# Changes to an antibody Fv against type-2 ice-structuring protein

The target is the type-2 ice-structuring protein of Hemitripterus americanus.

Target sequence: QRAPPNCPAGWQPLGDRCIYYETTAMTWALAETNCMKLGGHLASIHSQEEHSFIQTLNAGVVWIGGSACLQAGAWTWSDGTPMNFRSWCSTKPDDVLAACCMQMTAAADQCWDDLPCPASHKSVCAMTF

Starting Fv, numbered sequentially along each chain: VH: QVQLQESGPGLVKPSETLSLTCTVSGFSIIKYEWHWVRQAPGKGLEWLGVIYGGGTTIYNTPFTSRLTISVDTSKNQFSLKLSSVTAADTAVYYCAREYKQEFDHWGQGTLVTVSS VL: EIVLTQSPDFQSVTPKEKVTITCRASQSVNKSLHWYQQKPDQSPKLLIKHASTLVSGIPSRFSGSGSGTDFTLTINSLEAEDAATYYCQQSIMFPFTFGQGTKLEIK

Co-folded model of the target and the binder:
């Protein structure tokens, strides 16, 4: 922890994790599979500081690792970490059955929104070393 | 009409288990996040934990060893059990619905007194 | 854990006057801060959601402002029925936390 992690080329350090902005748009499921092939998952976010850092990598809509597709209303991170931190937009989540995948929005604060999983977006991957 | 109603014994002996049920009408319990909050006499509000309709729970740190929150979807109810109670657990207990990140509906509260 | 500190703890106020209550968070909660009113022997009632959005049915004399760590609840012309205890609450991070409360009484 005293030394920063050695992140692969193209990845940015954040605490004990490496973060990668994937600019190829894909569905949520393909984005998670892509992050897994790269050694990680779609990013989980556990503090305002982490959220703000990820904002420095992008300014638009990106998939992140939250989903509620296994159980409506039960949002979980794909990397299995607890969803202690929540940065939903003020009207979200809004319980639409087809919108069980989580994105950061293009709003200035990039608050979170639930969206249909087949929609195609850029994404953020994270891995722990 | 949307209602949450707490029920359970109002008196519990020390070292025993406090058990409460919140009955939900007007909403499907599966779709929302359901919370327990308590308030000791003359004191502020203290969040205890949350259960999702699917059964996933998150508890406030001081209570992780003593608190169990469960859901019964067939009765549209969720429940609280707090083991090994002391006088410090005397409080009004509220159930509440979280909708879009805020507590928009609360039960009327039930006082539970921990006394011999 | 995010600590919310309200000020003042107590205020005795004259009807028709402006009342300001503050809530300071120990770390940023962005706009995920909500205000509740609690009258004696009643459950809390949501007044302001997401820092500044007035809940339907709440009188317009109530307003909220702020973002990040510093938040304000304002009652622009206090009425006798506004005597109550007011709580702020953050929903950005579990565990959810409440401020210690601000009790308003009518002078």
């Amino acid at each position: 922890q005293r030394a920063p992690p050695n992140c692969p080329a193209g990845w940015q350090p954040l605490g004990d994790r490496c973060i990668y902005y994937e600019t190829t748009a894909m569905t949520w499921a393909l984005a998670e599979t892509n992050c897994m092939k790269l050694g990680g998952h779609l990013a989980s976010i556990h503090s305002q500081e982490e959220h703000s850092f990820i904002q420095t990598l992008n300014a638009g809509v990106v998939w992140i690792g939250g989903s509620a597709c296994l159980q409506a209303g039960a949002w979980t991170w794909s990397d299995g970490t607890p969803m202690n931190f929540r940065s939903w937009c003020s009207t979200k989540p809004d319980d639409v059955l087809a919108a069980c995948c989580m994105q950061m929005t293009a709003a200035a604060d990039q608050c979170w929104d639930d969206l249909p999983c087949p929609a195609s977006h850029k994404s953020v991957c994270a891995m722990t070393f | 009409q949307v209602q949450l109603q707490e029920s359970g014994p109002g008196l519990v002996k020390p070292s025993e288990t406090l058990s409460l049920t919140c009955t939900v009408s007007g909403f499907s319990i599966i779709k929302y996040e359901w919370h327990w909050v308590r308030q000791a006499p003359g004191k502020g509000l203290e969040w205890l934990g949350v259960i999702y309709g699917g059964g996933t729970t998150i508890y406030n740190t001081p209570f992780t060893s003593r608190l169990t929150i469960s859901v019964d979807t067939s009765k549209n109810q969720f429940s609280l059990k707090l083991s090994s109670v002391t006088a410090a657990d005397t409080a009004v207990y509220y159930c509440a619905r979280e909708y879009k990140q805020e507590f928009d509906h609360w039960g009327q509260g039930t006082l539970v007194t921990v006394s011999s | 854990e995010i600590v919310l500190t309200q000020s003042p703890d107590f205020q005795s106020v004259t009807p028709k006057e402006k009342v300001t209550i503050t809530c300071r968070a120990s770390q940023s909660v962005n706009k995920s801060l909500h205000w509740y009113q609690q009258k004696p022997d009643q459950s809390p009632k949501l007044l302001i959601k997401h820092a500044s959005t007035l809940v339907s049915g709440i009188p317009s004399r109530f307003s909220g402002s702020g973002s990040g760590t510093d938040f304000t609840l304002t009652i622009n012309s206090l009425e006798a029925e506004d005597a109550a205890t007011y709580y702020c609450q953050q929903s950005i991070m579990f565990p959810f936390t409440f401020g210690q409360g601000t009790k308003l009484e009518i002078k």

Nothing here is measured in an assay: all structures and effects on binding are a model's predictions.

1. Heavy Gly54Arg/light Ser32Lys/light Phe96Leu is predicted to bind more tightly than the starting Fv. In CDR-H2, heavy Gly54 only grazes target Gln71, and the arginine extends that faint contact to Ala72. Light Lys32 in CDR-L1 just reaches target Trp88, where the serine has no steady partner, and light 96 in CDR-L3 brushes target Arg86 as either residue. Elsewhere, light Ser28 settles against target Gln48, and the light Ser91 backbone gains a hydrogen bond to target Arg86. Hydrogen bonds to the target backbone are lost from heavy Gln101 (to Cys89 and Lys92) and light His50 (to Ser90). No single change can take the credit, and all three are carried forward as the parent sequence, the best design so far.

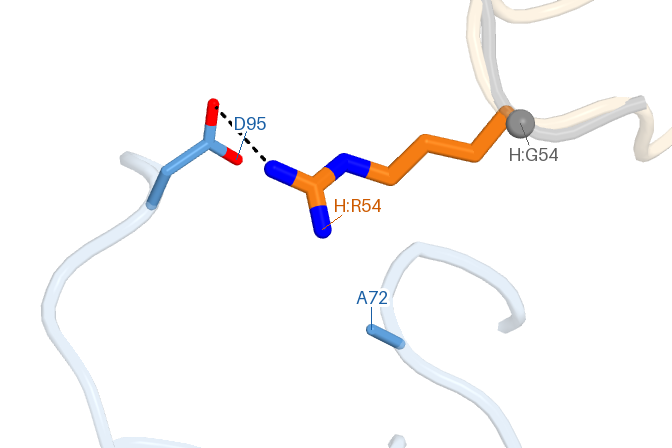
Heavy Gly54Arg near target Ala72 and Asp95, with the earlier binder laid onto the new pose, the old residue in gray, the new one in orange and target residues in blue. The close-ups each come from a single predicted structure, whose polar contacts are dashed; a bond that most other predictions lack is treated as absent in the text.

2. Heavy Thr56Leu leaves computed binding about level with the parent sequence. This CDR-H2 threonine skims target Gln71 and Ala74, whereas the larger, nonpolar leucine rests against Ala74. Heavy Gln101 also regains its hydrogen bond to the backbone of target Cys89. An alanine offers little surface to bury, which may be why the closer fit brings no benefit. The threonine stays.

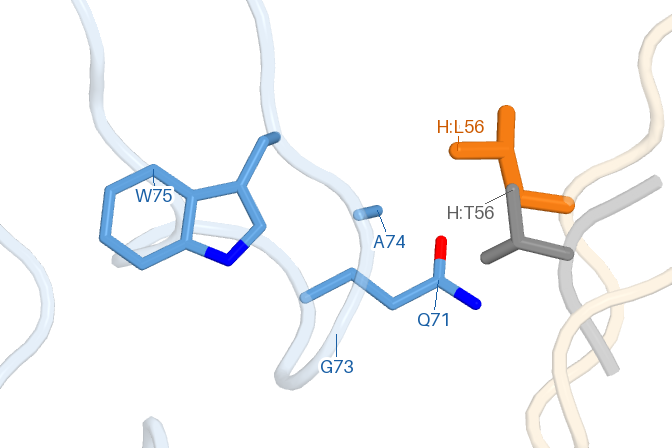
Heavy Thr56Leu with target Gln71, Gly73, Ala74 and Trp75.

3. With heavy Lys100Arg, the modelled interaction is about as strong as before. Both side chains carry a positive charge, and both lie against target Thr91 from CDR-H3. Heavy Lys31 gains a salt bridge to target Asp95, while light Ser28 leaves target Gln48 and light Met93 leaves target Ser47 and Phe85. Arginine appears to do the same local job as lysine, and the change is not kept.

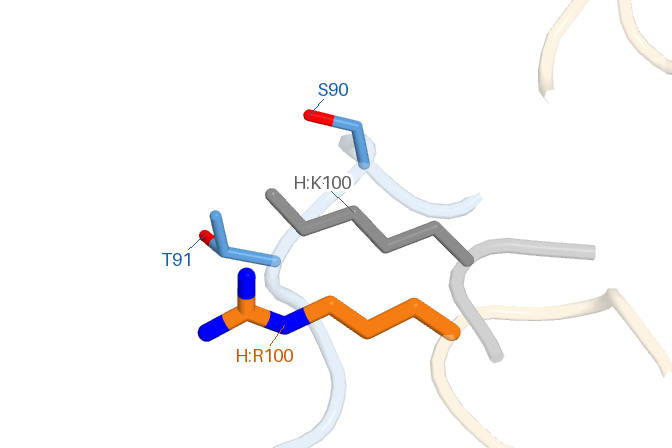
Heavy Lys100Arg beside target Ser90 and Thr91.

4. The heavy Lys100Tyr mutant is predicted to bind about as tightly as the parent sequence. Tyrosine keeps the contact with target Thr91, adds a hydrogen bond to its backbone and reaches Lys92. Heavy Tyr52 now meets target Gly73 and Ala74, and heavy Gln101 meets target Arg86, but light Met93 parts from target Phe85. The positive charge at heavy 100 seems dispensable, yet the extra contacts earn nothing, so lysine remains.

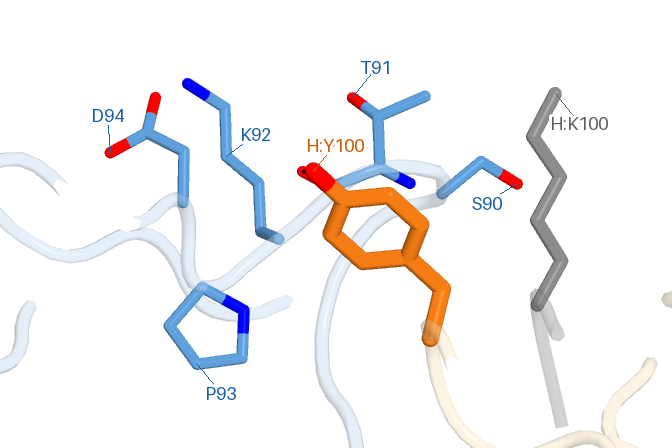
Heavy Lys100Tyr along the target stretch from Ser90 to Asp94.

5. Heavy Thr56Phe makes no appreciable difference to computed binding. The ring lies against target Ala74, which threonine only skims. Heavy Lys31 contacts target Asp95 and forms a salt bridge with it, and heavy Tyr52 meets target Gly73, while light Met93 loses target Ser47 and Phe85. An aromatic ring thus does no more than leucine at this spot, and the parent sequence stands.

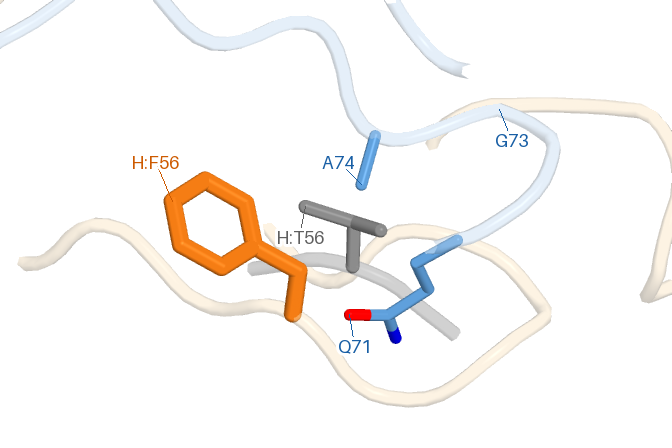
Heavy Thr56Phe with target Gln71, Gly73 and Ala74.

6. For heavy Gln101Trp, the modelled interaction holds steady. In the parent sequence this CDR-H3 glutamine is only in glancing contact with target Arg86 and Trp88, while the broad indole presses against Arg86, Ser87 and Trp88. The site apparently has room for a large ring in this background, but filling it gives no advantage. Glutamine is retained.

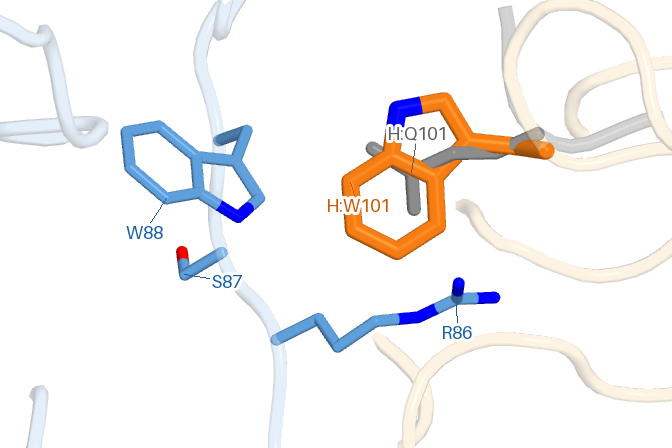
Heavy Gln101Trp with target Arg86, Ser87 and Trp88.

7. Light Gln27His gives much the same computed binding as the parent sequence. The CDR-L1 glutamine brushes target Glu49, in a helix, and histidine finds no lasting partner. Heavy Lys31 picks up contact and a salt bridge with target Asp95, heavy Tyr52 meets target Gly73, and light Met93 loses target Phe85. The faint contact with the helix probably contributes little. The change is dropped.

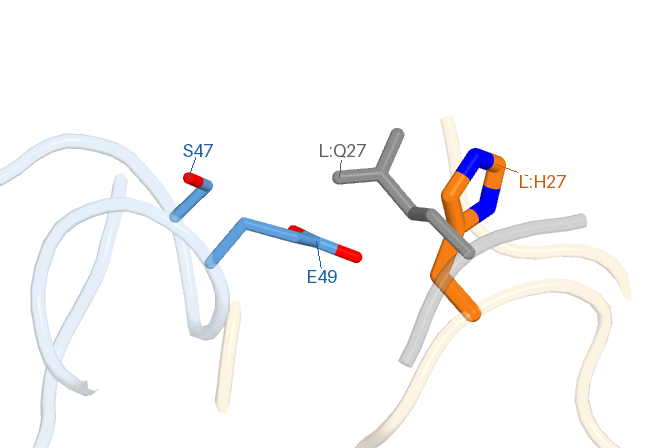
Light Gln27His near target Ser47 and Glu49.

8. Heavy Glu102Tyr is predicted to bind neither more tightly nor more weakly. Neither residue at this CDR-H3 position makes steady contact with the target. Heavy Thr56 closes onto target Ala74 and the neighbouring heavy Gln101 onto target Arg86, but these indirect shifts bring no evident benefit, and the mutant is set aside.

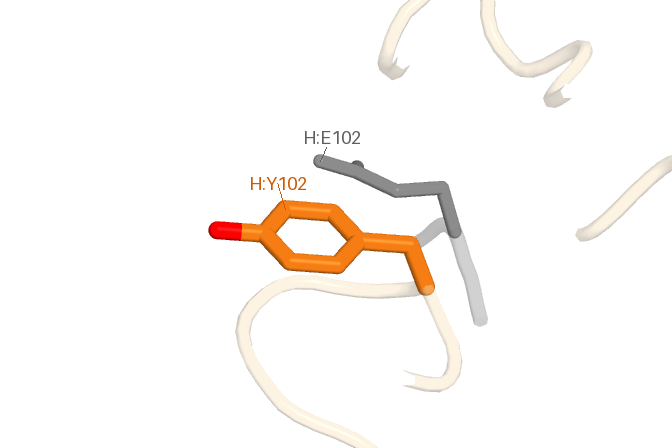
Heavy Glu102Tyr, with no target residue close enough to be drawn.

9. With heavy Lys100Leu, computed binding stays about where it is. Leucine spreads across target Ser90, Thr91 and Lys92, where lysine rests on Thr91 alone. Heavy Lys31 forms a salt bridge with target Asp95, heavy Arg54 hydrogen-bonds to the backbone of target Ala72, and light Met93 loses target Ser47 and Phe85. Charged, aromatic and aliphatic residues all fare alike at heavy 100, which suggests that reaching target Thr91 is enough. The parent sequence is unchanged.

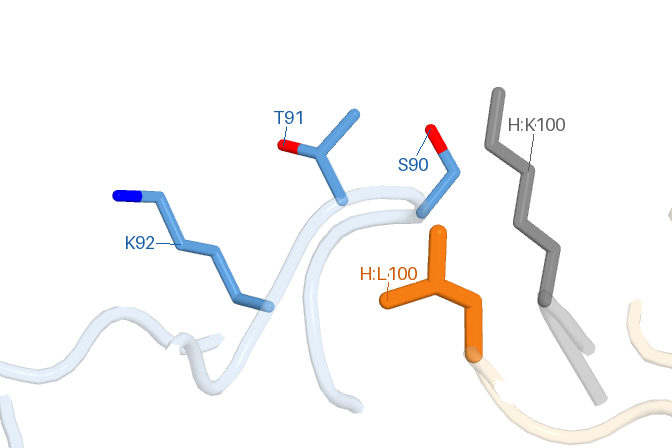
Heavy Lys100Leu with target Ser90, Thr91 and Lys92.

10. With light Phe94Met, the modelled interaction gets stronger. This CDR-L3 position keeps its main-chain hydrogen bond to the backbone of target Asn84 and its contact with Arg86, and methionine also nestles against Asn84. Heavy Glu33 gains a salt bridge to target Arg86, heavy Tyr52 meets target Ala74 and heavy Lys100 meets target Asp94, while light Ser28 leaves target Gln48. A flexible, unbranched side chain plausibly follows this polar loop better than a rigid ring, and may ease the pairing of charges around target Arg86. The mutant becomes the parent sequence.

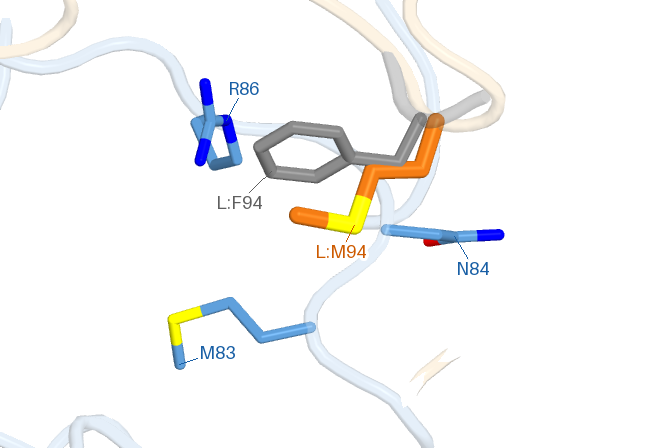
Light Phe94Met with target Met83, Asn84 and Arg86.

11. Heavy Lys100Arg, made on the new parent sequence, leaves computed binding essentially unchanged. Arginine keeps the contacts with target Thr91 and Asp94 and adds a hydrogen bond to the Thr91 backbone. The backbones of heavy Ile30 and Gly53 gain hydrogen bonds to target Gln71. In exchange, heavy Tyr52, heavy Arg54 and light Met94 lose their packing against target Ala74, Gln71 and Arg86, respectively. The gains and losses may cancel, and lysine stays.

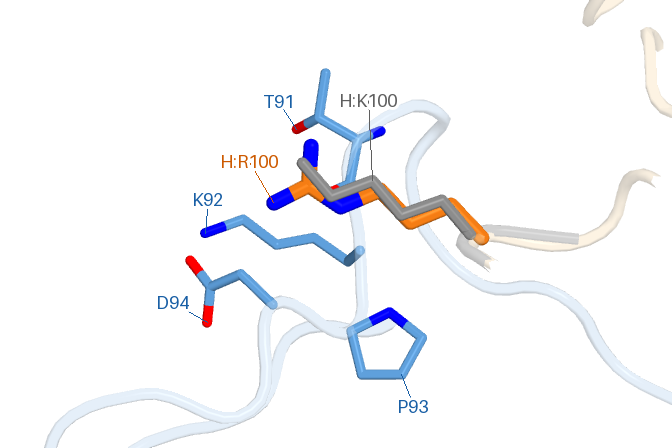
Heavy Lys100Arg with target Thr91, Lys92, Pro93 and Asp94.

12. For heavy Glu102His, computed binding goes up. Histidine, like glutamate, has no steady contact with the target, so the effect looks indirect. Heavy Gln101 gains packing against target Arg86 and a hydrogen bond to its backbone, while giving up the bond to the backbone of target Cys89. Heavy Lys100 bonds to the backbone of target Thr91 but leaves Asp94, and heavy Tyr52 leaves target Ala74. Histidine may alter how CDR-H3 sits, though the contacts do not settle this. Removing the negative charge is unlikely to be the whole reason, since tyrosine does that too without benefit, albeit in an earlier background. The change joins the parent sequence.

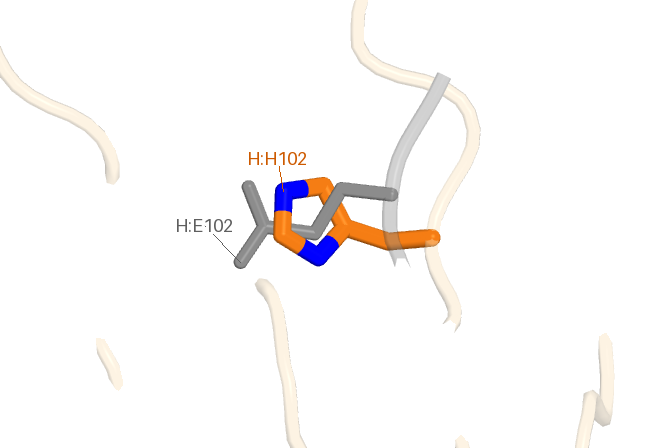
Heavy Glu102His, with no target residue within drawing distance.

13. Heavy Gln101Trp, on this parent sequence, is predicted to bind far more weakly. The glutamine now hydrogen-bonds to the backbones of target Arg86 and Trp88 and lies against both residues. Tryptophan keeps the packing, reaches target Pro93 and bonds to the Lys92 backbone, but loses the original hydrogen bonds. Light His50 also comes away from target Ser90, although heavy Lys31 gains a salt bridge to target Asp95 and the heavy Arg54 backbone bonds to target Gln71. The contrast with mutant 6 suggests that the ring can stand in for a loosely engaged glutamine, but disrupts a site already fitted around the slimmer amide. The change is rejected.

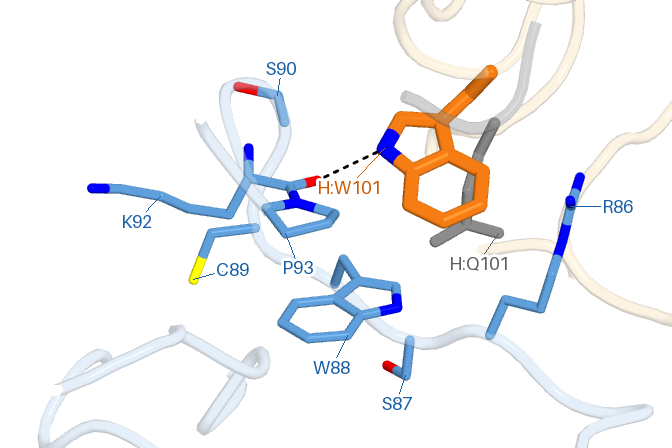
Heavy Gln101Trp with target Arg86 through Ser90, Lys92 and Pro93.

14. Heavy Thr56Ile leaves the modelled interaction at about the same strength. Threonine has no steady partner in this parent sequence, and isoleucine only grazes target Ala74 and Thr76. Heavy Tyr52 meets target Ala74 and bonds to the Trp75 backbone, and heavy Lys31 meets target Asp95. Heavy Gln101 loses its packing against target Arg86 and its bonds to the Arg86 and Trp88 backbones. Either the gains compensate, or those bonds alone do not explain the drop in mutant 13. Threonine is kept.

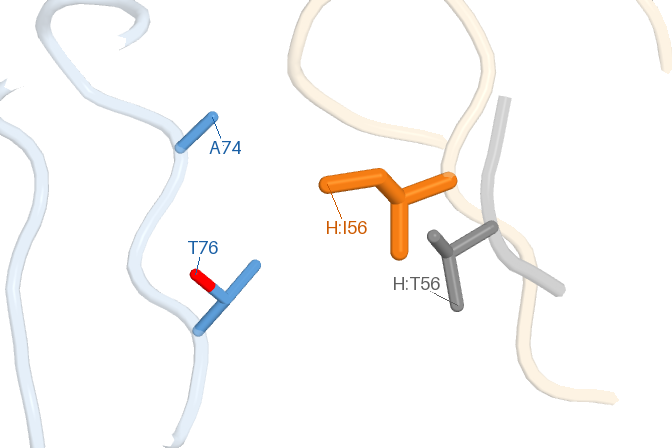
Heavy Thr56Ile near target Ala74 and Thr76.

15. Heavy Arg54Gly/heavy Lys100Arg/light Lys32Asn is predicted to bind about as tightly as the parent sequence. Glycine at heavy 54 gives up a hydrogen bond to target Gln71. Light Asn32 merely brushes target Arg86, whereas the longer lysine lies along Ser87 and bonds to the Trp88 backbone. Heavy Arg100 keeps its hold on target Thr91 and adds contact with Lys92, a bond to the Pro93 backbone and a salt bridge to Asp94. Heavy Tyr32 also meets target Gly73. The gains at heavy 100 may offset the losses, but the effects cannot be separated, and none of these changes is kept.

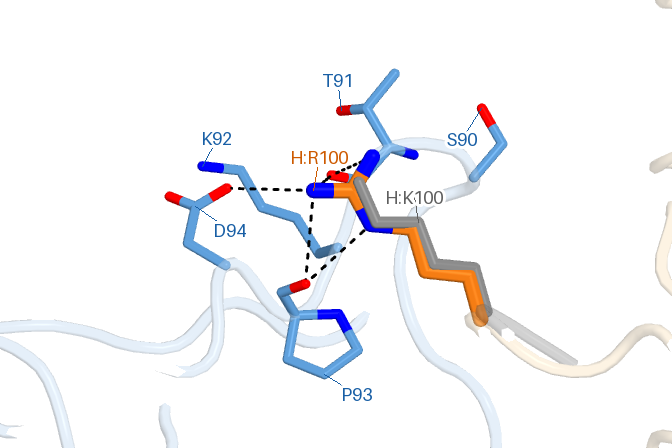
Heavy Lys100Arg along the target stretch from Ser90 to Asp94.

The best design is mutant 12, which carries heavy Gly54Arg/Glu102His and light Ser32Lys/Phe94Met/Phe96Leu. It is predicted to bind far more tightly than the starting Fv, and its interface is modelled with confidence.

Final sequence: VH: QVQLQESGPGLVKPSETLSLTCTVSGFSIIKYEWHWVRQAPGKGLEWLGVIYGRGTTIYNTPFTSRLTISVDTSKNQFSLKLSSVTAADTAVYYCAREYKQHFDHWGQGTLVTVSS VL: EIVLTQSPDFQSVTPKEKVTITCRASQSVNKKLHWYQQKPDQSPKLLIKHASTLVSGIPSRFSGSGSGTDFTLTINSLEAEDAATYYCQQSIMMPLTFGQGTKLEIK

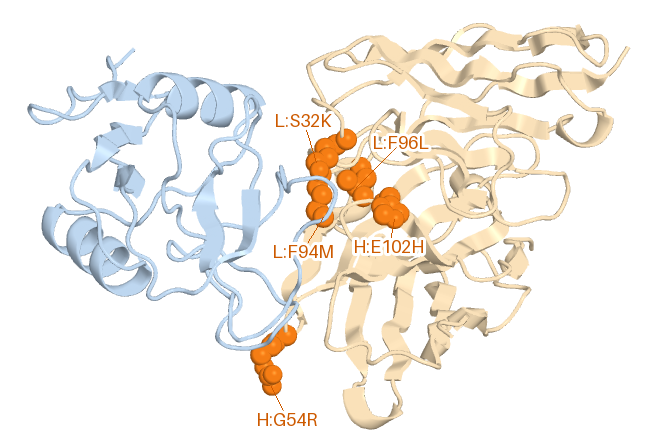
The whole final complex, with the target in pale blue, the binder in pale orange and the side chains that differ from the start as orange spheres.

The predictions favor a binder that grips the target loop from Asn84 to Thr91, centred on Arg86. An acidic side chain, heavy Glu98, pairs with that arginine, while the main chain of light Ser91, Ile92 and Met94 hydrogen-bonds to target Arg86 and Asn84. Nonpolar side chains support this arrangement: light Ile92 against target Phe85, and heavy Ile58 and light Met94 against target Asn84. At light 94, flexible methionine is preferred to phenylalanine.

The loop's exposed backbone appears to suit slender hydrogen-bond donors, notably heavy Gln101, with histidine favored next to it at heavy 102 despite making no steady contact. Light Lys32 reaches the target Trp88 backbone and heavy Arg54 reaches target Gln71, though their benefit is seen only together with light Leu96. Heavy 100 accepts lysine, arginine, tyrosine or leucine against target Thr91, and larger nonpolar residues at heavy 56 bring no gain. The predictions give no reason to add bulk merely for more contacts, and they weigh heavily against tryptophan at heavy 101 once the glutamine there is closely fitted to the loop.